# Reading the interface of a minibinder for a GGDEF domain-containing protein

The starting design is a 91-residue minibinder that lays two helices against its target, a GGDEF domain-containing protein from Plesiomonas shigelloides. All structures and binding outcomes here are computed, not measured.

Target sequence: MIDNSHIAEVFNESYDLSISDINSGRKNNMIIKFHSGGIDNFFNVSKFTSIINGETYIFTIAIDITEPYNETMFFKNKSLSDPLTNAFNRSMLDNVNPIDNSLFVYLDIDHFKYVNDSFGHTAGDELLCKFVSIIKYCIRENDIVVRMGGDEFLLIIDDVNTNIAVAIVDKIQHMVERDIKKHYPNISFSYGIGNYTGSIDETIREIDNNMYKNKLFKKETPN

Starting binder sequence: SDEFDGLSPEEQSEKLDELIAARIARDEESIAEYREGLEELRRIVAEGPNPEELEKAEAAIREAVEGSIDTLKALRGELEKEKERRAAAKQ

Predicted structure:
């Protein structure tokens, strides 16, 4: 096939695993996903124009990189996930590129240690899994939940304002009341919200400072 | 879940080393084949009817193939980063 001005559009399906930047650094190269017969194939595609005998020709070179692409992404995804909860782990922060109007929500489970101490680590592990399941139900597929440590979590939510983020947190709070507090009445969570500053570390530090102040003056939970 | 998740951290590291070594071998074989193809293309252009005119097309094809080689190397680099990440977490 010699005319492919539309092939990149047909095959140029965005995937979240596109994902970080497997960019060769050449202007005309791109990785294209082609889905056919229930199978995803990946090609490195270059398109260029040449003039031969006064005639203009458009060339496309597509090289199949399916095997190396899938191998790389399989292990990359495994290394970025927390095996207990299926949230992303902290290493995901080195691989995420938040947009300018991203919002960060930091969550900390109150009294988590009590569940471990009173009911054992298996109960604590199940609580963490349920908490992440609730969070994932309340956020969009493209939003990110990261387990930062033991009972601390970070949400990265693209293209929302603070009012929407508070609404998401309120929904999480209602589901914690419904699904967790009937078994663990003293479980709740504290949270902080911040706008992405252009630096993930700076944004987290600002939120963490606000959470610390909020814990000192913690408001009584309405329910 | 897959067989990899059931491995110990040491076994996972060993498996990743094996996969990276096999990937290096496959990538170098592909790169050698691409470069042999480019060398044959150069001969065809040099012996063809309008070699100066066709040299621009050959150069563009060479650039595209080198871009694919760079992509293979970048994908391999991500596996190497994964190996380093797992080695650091083991400590």
């Amino acid at each position: 096939m010699i005319d492919n001005s539309h092939i990149a559009e047909v095959f140029n399906e965005s995937y979240d695993l596109s994902i970080s930047d497997i960019n060769s650094g050449r202007k005309n190269n791109m990785i294209i996903k082609f889905h056919s017969g229930g199978i995803d194939n990946f090609f490195n595609v270059s398109k260029f124009t040449s003039i031969i005998n006064g005639e203009t020709y458009i060339f496309t070179i597509a090289i199949d990189i399916t095997e190396p692409y899938n191998e790389t992404m399989f292990f990359k995804n495994k290394s970025l996930s927390d095996p207990l909860t299926n949230a992303f782990n902290r290493s995901m922060l080195d691989n995420v590129n938040p947009i300018d109007n991203s919002l960060f929500v930091y969550l900390d489970i109150d009294h988590f240690k009590y569940v471990n101490d009173s009911f054992g680590h298996t109960a604590g592990d199940e609580l963490l899994c349920k908490f992440v399941s609730i969070i994932k139900y309340c956020i969009r597929e493209n939003d990110i939940v990261v387990r930062m440590g033991g009972d601390e979590f970070l949400l990265i939510i693209d293209d929302v304002n603070t009012n929407i983020a508070v609404a998401i947190v309120d929904k999480i709070q209602h589901m914690v009341e419904r699904d967790i507090k009937k078994h663990y009445p003293n479980i709740s969570f504290s949270y902080g919200i911040g706008n992405y500053t252009g630096s993930i570390d700076e944004t987290i530090r600002e939120i963490d400072n606000n959470m610390y102040k909020n814990k000192l003056f913690k408001k009584e939970t309405p329910n | 879940s897959d067989e990899f998740d059931g491995l110990s951290p040491e076994e996972q590291s060993e498996k990743l080393d094996e996969l990276i070594a096999a990937r290096i071998a496959r990538d170098e074989e592909s790169i050698a084949e691409y470069r042999e193809g480019l060398e044959e293309l150069r001969r065809i252009v040099a012996e063809g009817p309008n070699p100066e005119e066709l040299e621009k097309a050959e150069a563009a094809i060479r650039e595209a193939v080198e871009g694919s080689i760079d992509t293979l190397k970048a994908l391999r680099g991500e596996l190497e980063k994964e190996k380093e990440r797992r080695a650091a977490a083991k400590q």

Both binder helices meet the target helix that runs from about Glu67 to Leu80. The binder's Phe4, Leu16, Leu19 and Leu79 gather around target Phe75, while its Arg23 and Arg26 form salt bridges with target Glu71. The binder's second helix also crosses the target's strands at Asn44, Phe48 and Ile61.

## Trial 1: Asp2 to Trp

Would changing the binder's Asp2 to Trp make it bind any differently from the starting design?

Prediction: No, essentially no differently. Position 2 lies in the binder's opening loop, where neither residue makes a lasting target contact. A large aromatic ring presumably offers little without a surface to rest against.

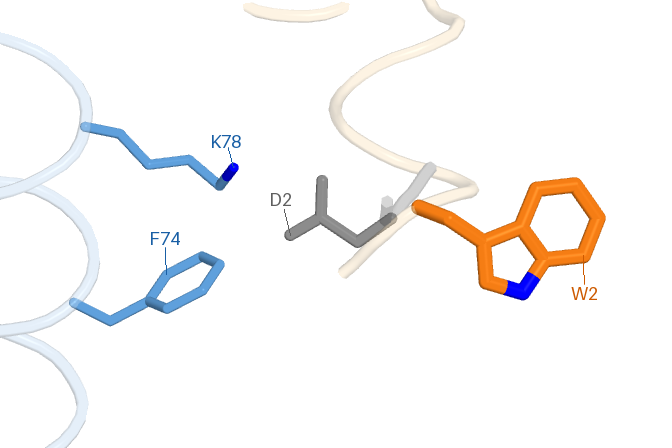
Binder Asp2 (gray) to Trp (orange), with target Phe74 and Lys78 in blue. The close-ups each come from a single predicted structure, whose polar contacts are dashed; the text goes by what most predictions agree on, which may be fewer bonds.

## Trial 2: Gln12 to Asn

Does Gln12 to Asn, in the binder's first helix, strengthen binding?

Prediction: Yes, it strengthens binding. Gln12 has no stable partner, whereas the shorter Asn rests against target Pro83. Binder Phe4 also picks up target Phe74, although binder Asp5 loses its salt bridge to target Lys78. The added packing may outweigh that loss. This design becomes the running best.

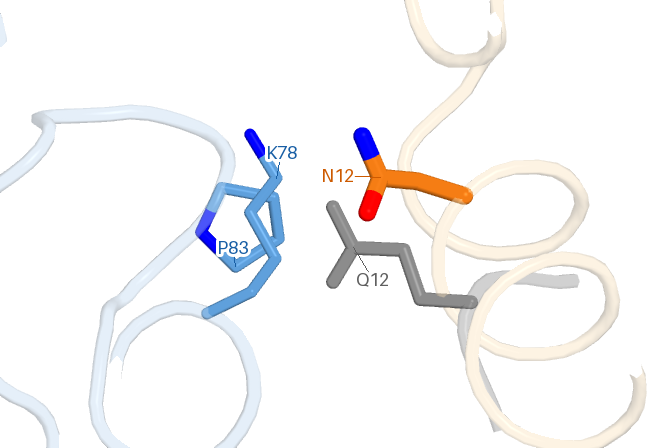
Gln12 to Asn with target Lys78 and Pro83, the old binder overlaid on the new pose.

## Trial 3: Glu66 to Arg and Glu82 to Gln

Are Glu66 to Arg and Glu82 to Gln, both in the binder's second helix, bad news for binding?

Prediction: Yes, binding suffers badly. In the running best, Glu66 grazes target Arg26 and Glu82 hydrogen-bonds to target Ser79. The variant cannot be placed reliably. Repulsion between arginines and a disturbed hydrogen bond are both plausible causes, which this pair cannot separate.

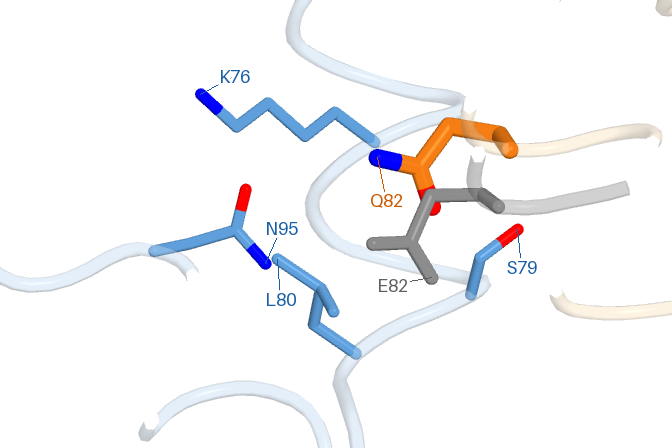
Glu82 to Gln, with target Lys76, Ser79, Leu80 and Asn95.

## Trial 4: Leu75 to Thr

With Leu75 changed to Thr in its second helix, would the binder hold the target more firmly?

Prediction: No, less firmly. Leu75 nestles against target Pro68, Tyr69 and Thr72. Threonine keeps the last two but loses Pro68, suggesting that a shorter, more polar side chain fills this patch less well.

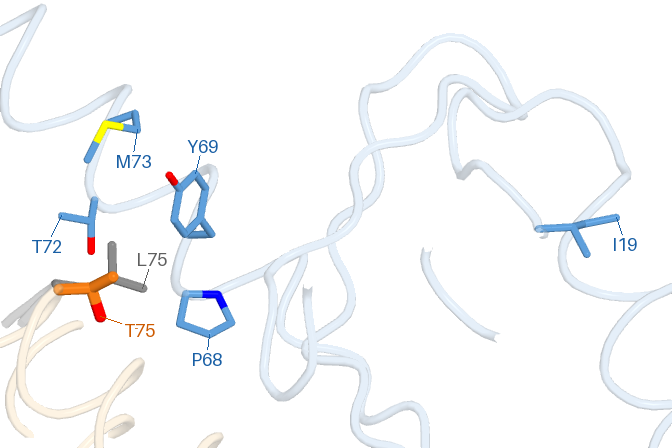
Leu75 to Thr, with target residues including Pro68, Tyr69 and Thr72.

## Trial 5: Asp27 to Asn

Does Asp27 to Asn, in the binder's first helix, affect binding?

Prediction: It seems to: binding weakens. The change removes a negative charge while keeping nearly the same shape. Both residues only brush target Pro68, so the contacts do not explain the loss.

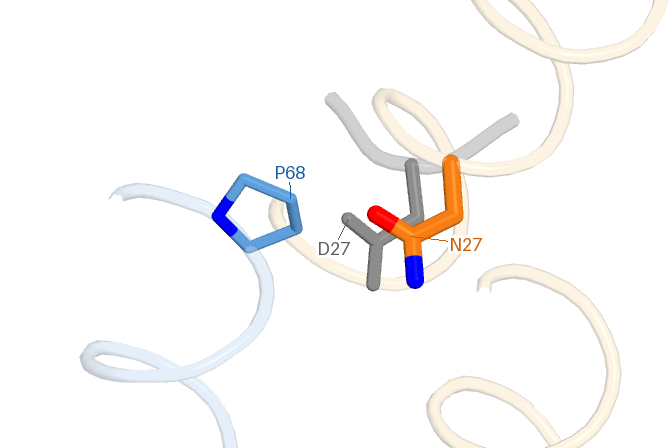
Asp27 to Asn, with target Pro68.

## Trial 6: Leu16 to Glu and Glu82 to Lys

Gain, loss or no change from taking the binder's Leu16 to Glu and Glu82 to Lys?

Prediction: A large loss. Leu16, in the first helix, lies against target Phe75, Lys78 and Ser79, and Glu82 bonds to that same serine. The variant has no dependable pose. Placing a carboxylate by an aromatic ring could be costly, as could reversing the charge beside the serine.

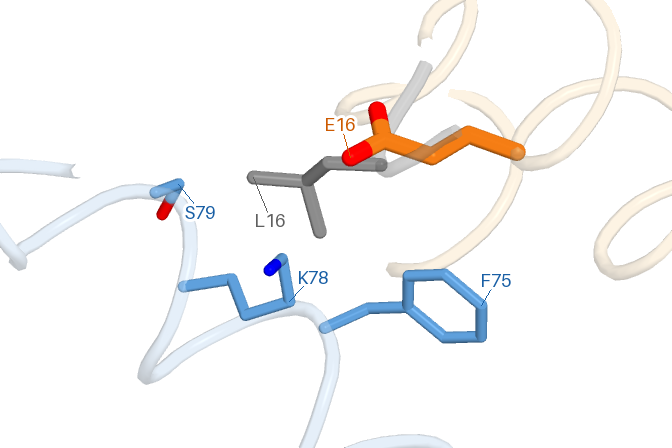
Leu16 to Glu, with target Phe75, Lys78 and Ser79.

## Trial 7: Arg23 to Gln

Would Arg23 to Gln, in the binder's first helix, leave it binding any differently from the running best?

Prediction: Yes, far more weakly. Arg23 stretches along target Pro68, Glu71 and Phe75 and forms a salt bridge with the glutamate. With glutamine, the binder's placement becomes uncertain. A shorter, neutral residue probably cannot replace arginine's combination of reach and charge.

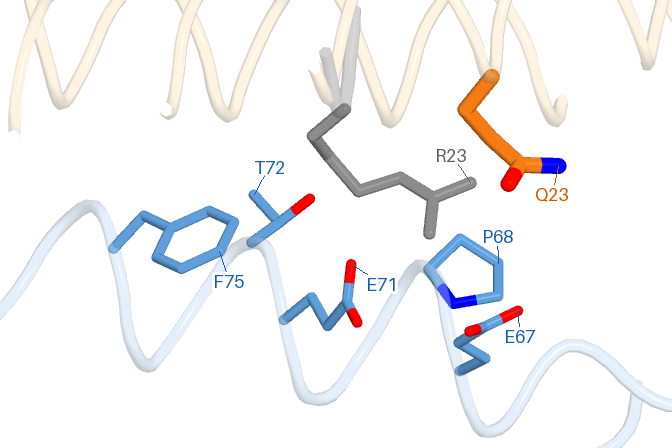
Arg23 to Gln overlaid on the earlier pose, with target residues including Pro68, Glu71 and Phe75.

## Trial 8: Leu19 to Gly and Glu63 to Lys

Do the binder changes Leu19 to Gly and Glu63 to Lys strengthen binding?

Prediction: Yes, together they do. In the first helix, Leu19 presses against target Phe75, which glycine hardly reaches. In the second, Glu63 has a salt bridge to target Arg26 and a backbone hydrogen bond to target Asn29, while lysine only skims target Gly25, Asn28 and Asn29.

Both sites lose contact, but the binder's opening loop gains: Asp2 and Glu3 now meet target Phe74, and Asp2 pairs with target Lys78. That may explain the improvement, though neither change can be credited alone. Both join Asn12 in the running best.

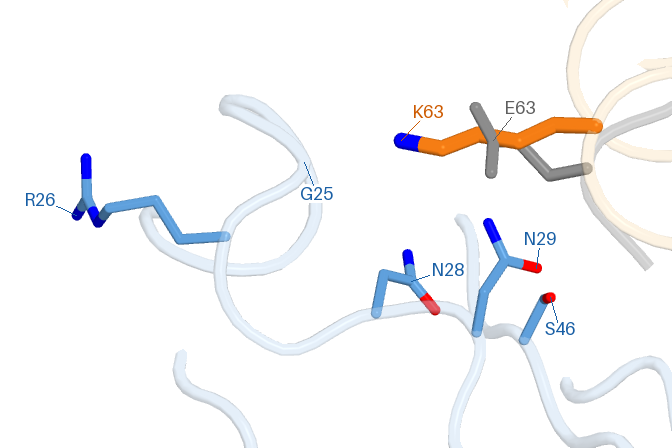
Glu63 to Lys, with target residues including Gly25, Arg26, Asn28 and Asn29.

## Trial 9: Glu3 to His and Leu75 to Val

Is it bad news for binding if the binder's Glu3 goes to His and Leu75 to Val?

Prediction: Yes, binding suffers greatly. Histidine keeps Glu3's contact with target Phe74. Valine retains target Thr72 and meets Ile2, but gives up Pro68 and Tyr69. Binder Phe4 also leaves target Phe74 and Phe75. As in trial 4, a short side chain at binder position 75 may fit poorly, but histidine could share the blame.

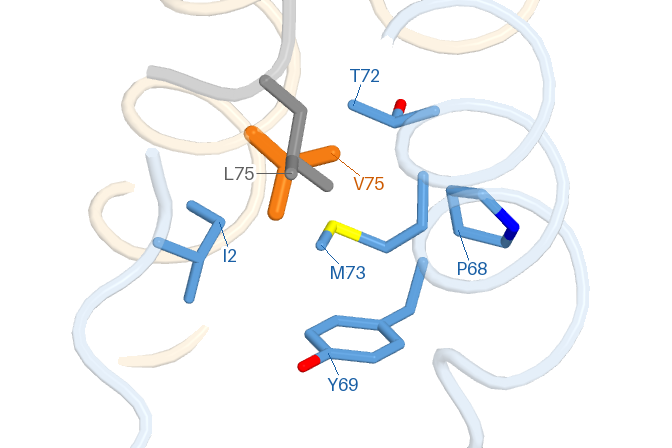
Leu75 to Val, with target residues including Ile2, Pro68, Tyr69 and Thr72.

## Trial 10: Arg86 to Gln

With Arg86 changed to Gln, late in its second helix, would the binder hold on more firmly?

Prediction: No, far less firmly. Arg86 makes only glancing contact with target Ser79, yet the variant finds no convincing pose. Losing a positive charge might matter, but so faint a contact leaves the result unexplained.

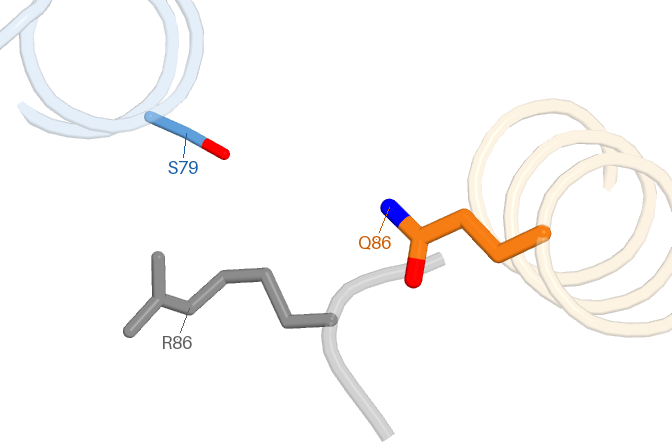
Arg86 to Gln overlaid on the earlier pose, with target Ser79.

## Trial 11: Phe4 to Glu and Arg23 to His

Do the binder changes Phe4 to Glu and Arg23 to His affect binding?

Prediction: They seem to: binding weakens sharply. Phe4 tucks the opening loop against target Phe74, Phe75 and Lys78, while Arg23 pairs with target Glu71. No trustworthy pose emerges for the variant. Glutamate likely suits the aromatic patch poorly, and the short, mostly neutral histidine is unlikely to keep the salt bridge. Either could be responsible.

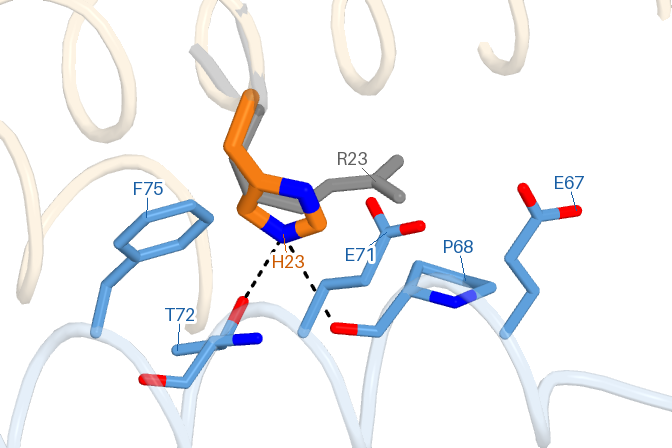
Arg23 to His, with target residues including Pro68, Glu71 and Phe75.

## Trial 12: Glu3 to Leu and Gly19 to Val

Gain, loss or no change from taking the binder's Glu3 to Leu and Gly19 to Val?

Prediction: Loss. Binder residue 3 moves from target Phe74 to Phe75 and Lys78, and valine leans on Phe75 where glycine scarcely did. The pose shifts. Binder Arg23 gains hydrogen bonds, but Asp2 and Phe4 let go of target Phe74, and the salt bridge to target Lys78 breaks. The new contacts apparently fail to repay the loop's losses.

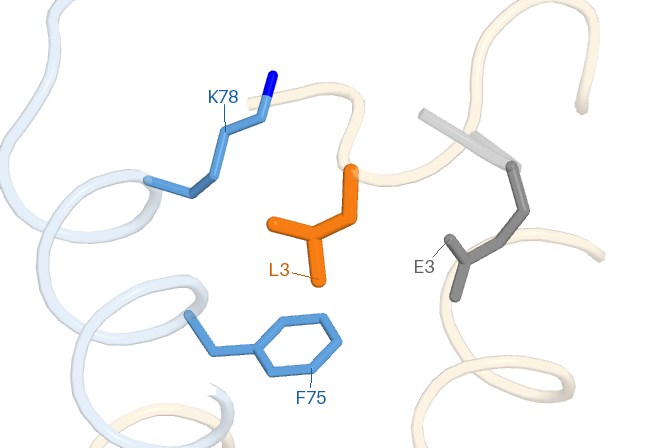
Glu3 to Leu with target Phe75 and Lys78, the old binder overlaid on the new pose.

## Trial 13: Phe4 to Ile

Would Phe4 to Ile, in the binder's opening loop, make any difference to binding?

Prediction: Yes, the binder binds more weakly. Isoleucine keeps none of Phe4's contacts with target Phe74, Phe75 and Lys78, and the neighboring Asp2 and Glu3 lose their hold too. Being hydrophobic seems insufficient here; the broad aromatic ring may anchor the whole loop.

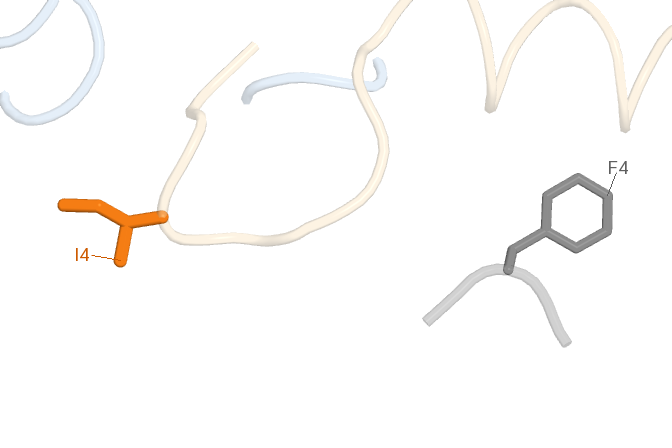
Phe4 to Ile, the old binder overlaid on the new pose, with no target residue near enough to draw.

## Trial 14: Ala60 to Val

Does Ala60 to Val, in the binder's second helix, strengthen binding?

Prediction: No, binding stays about the same. Alanine touches Phe48 on the target's strands, and valine reaches Phe59 as well. Binder Lys63 gains target Phe48, while binder Glu3 loses target Phe74. There appears to be room for extra bulk but no net reward, so the running best keeps alanine.

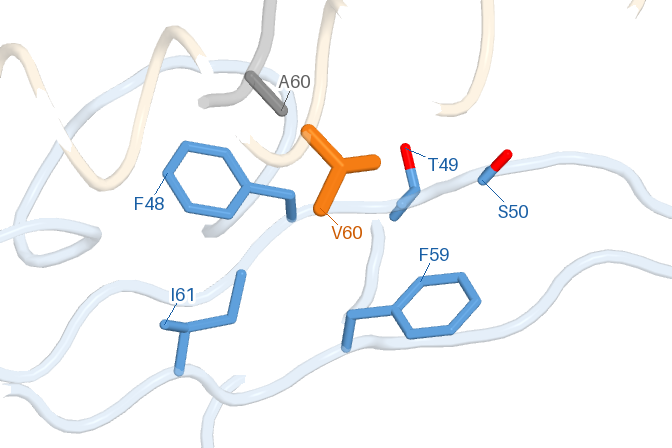
Ala60 to Val, with target residues including Phe48, Phe59 and Ile61.

## Trial 15: Glu82 to Gln

Is the binder change Glu82 to Gln, taken alone, bad news for binding?

Prediction: Yes, binding suffers heavily. Glutamine sits against target Lys76 and Ser79 but lacks glutamate's hydrogen bond to the serine. Despite new contacts elsewhere, binder Phe4 also loses target Phe74 and Phe75. A charged carboxylate is generally a stronger hydrogen-bond acceptor than an amide, which may matter here. This change alone could account for trial 3, although the running best has since changed.

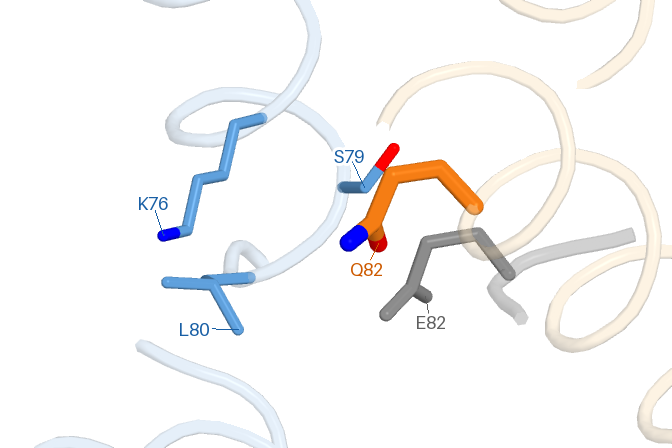
Glu82 to Gln, with target Lys76, Ser79 and Leu80.

## Trial 16: Arg26 to Lys

With Arg26 changed to Lys in its first helix, would the binder grip the target more firmly?

Prediction: No, about as firmly as before. Both residues form a salt bridge with target Glu71, so a long, positive side chain appears to be enough. The running best keeps arginine.

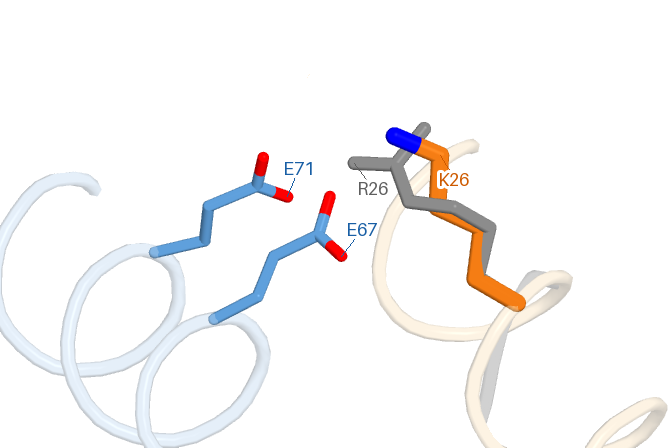
Binder Arg26 to Lys, with target Glu67 and Glu71.

## Trial 17: Leu75 to Arg

Does changing the binder's Leu75 to Arg affect binding?

Prediction: It seems to: binding weakens greatly. Leucine fits against target Pro68, Tyr69 and Thr72, whereas the arginine variant cannot be positioned with confidence. Arginine has ample length, but its charged tip is probably hard to accommodate on this largely nonpolar patch.

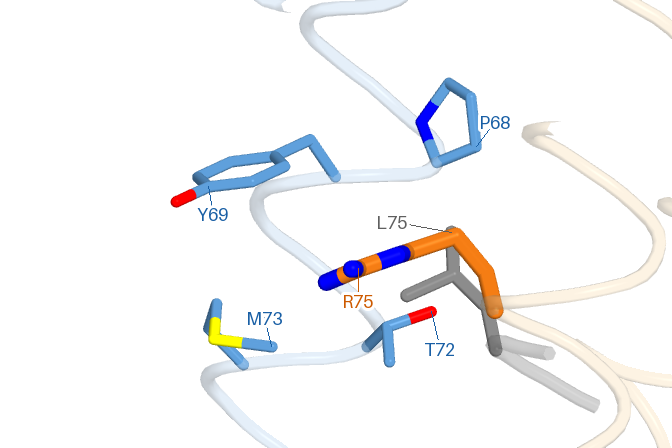
Leu75 to Arg, with target Pro68, Tyr69, Thr72 and Met73.

## Trial 18: Leu79 to Ala

Gain, loss or no change from Leu79 to Ala in the binder's second helix?

Prediction: A large loss. Leu79 spans target Thr72, Phe75 and Lys76, and without it no reliable pose is found. Alanine's lone methyl group likely leaves a gap in the middle of the interface.

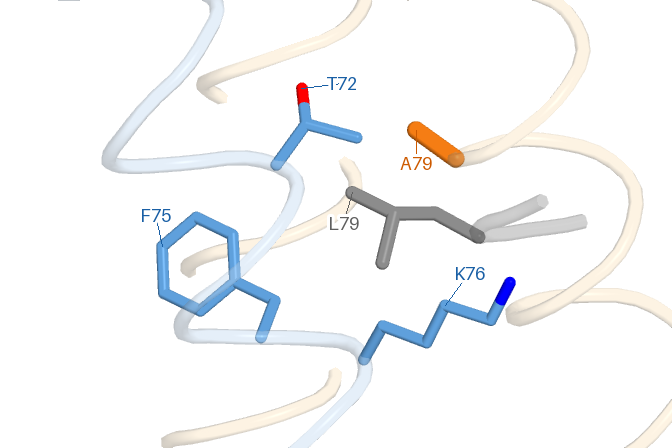
Leu79 to Ala, with target Thr72, Phe75 and Lys76.

## The final design and what the target wants

The overall best is the design from trial 8, carrying Gln12 to Asn, Leu19 to Gly and Glu63 to Lys. It is predicted to bind far better than the start, and its interface is modelled with confidence.

Final binder sequence: SDEFDGLSPEENSEKLDEGIAARIARDEESIAEYREGLEELRRIVAEGPNPEELEKAEAAIRKAVEGSIDTLKALRGELEKEKERRAAAKQ

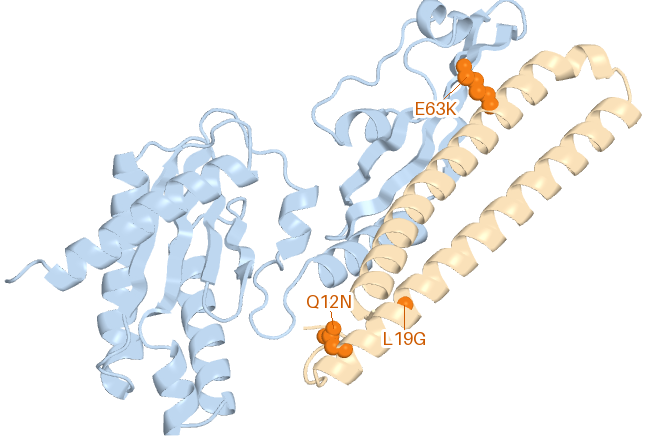
The final complex, with the target pale blue, the binder pale orange and side chains that differ from the start as orange spheres.

The predictions favor a binder that covers the target helix from Pro68 to Ser79 with well-fitted nonpolar side chains. On the binder, that means leucine at 75 and 79, probably leucine at 16, and phenylalanine at 4 to hold the opening loop against target Phe74 and Phe75. Around this core, they favor binder Arg23 and either Arg or Lys at 26 facing target Glu71, binder Glu82 facing target Ser79, and binder Asn12 beside target Pro83. The binder's Gly19 and Lys63 are supported only as a pair, and its Asp27 and Arg86 seem worth keeping despite their faint contacts.

The predictions disfavor shrinking the core leucines, putting charge in their place, or trading the binder's Arg23 or Glu82 for a neutral amide. Extra hydrophobic bulk at binder positions 2 and 60 brings no expected gain, and variants in which binder Phe4 loses target Phe74 are predicted to bind more weakly, even when they add contacts elsewhere.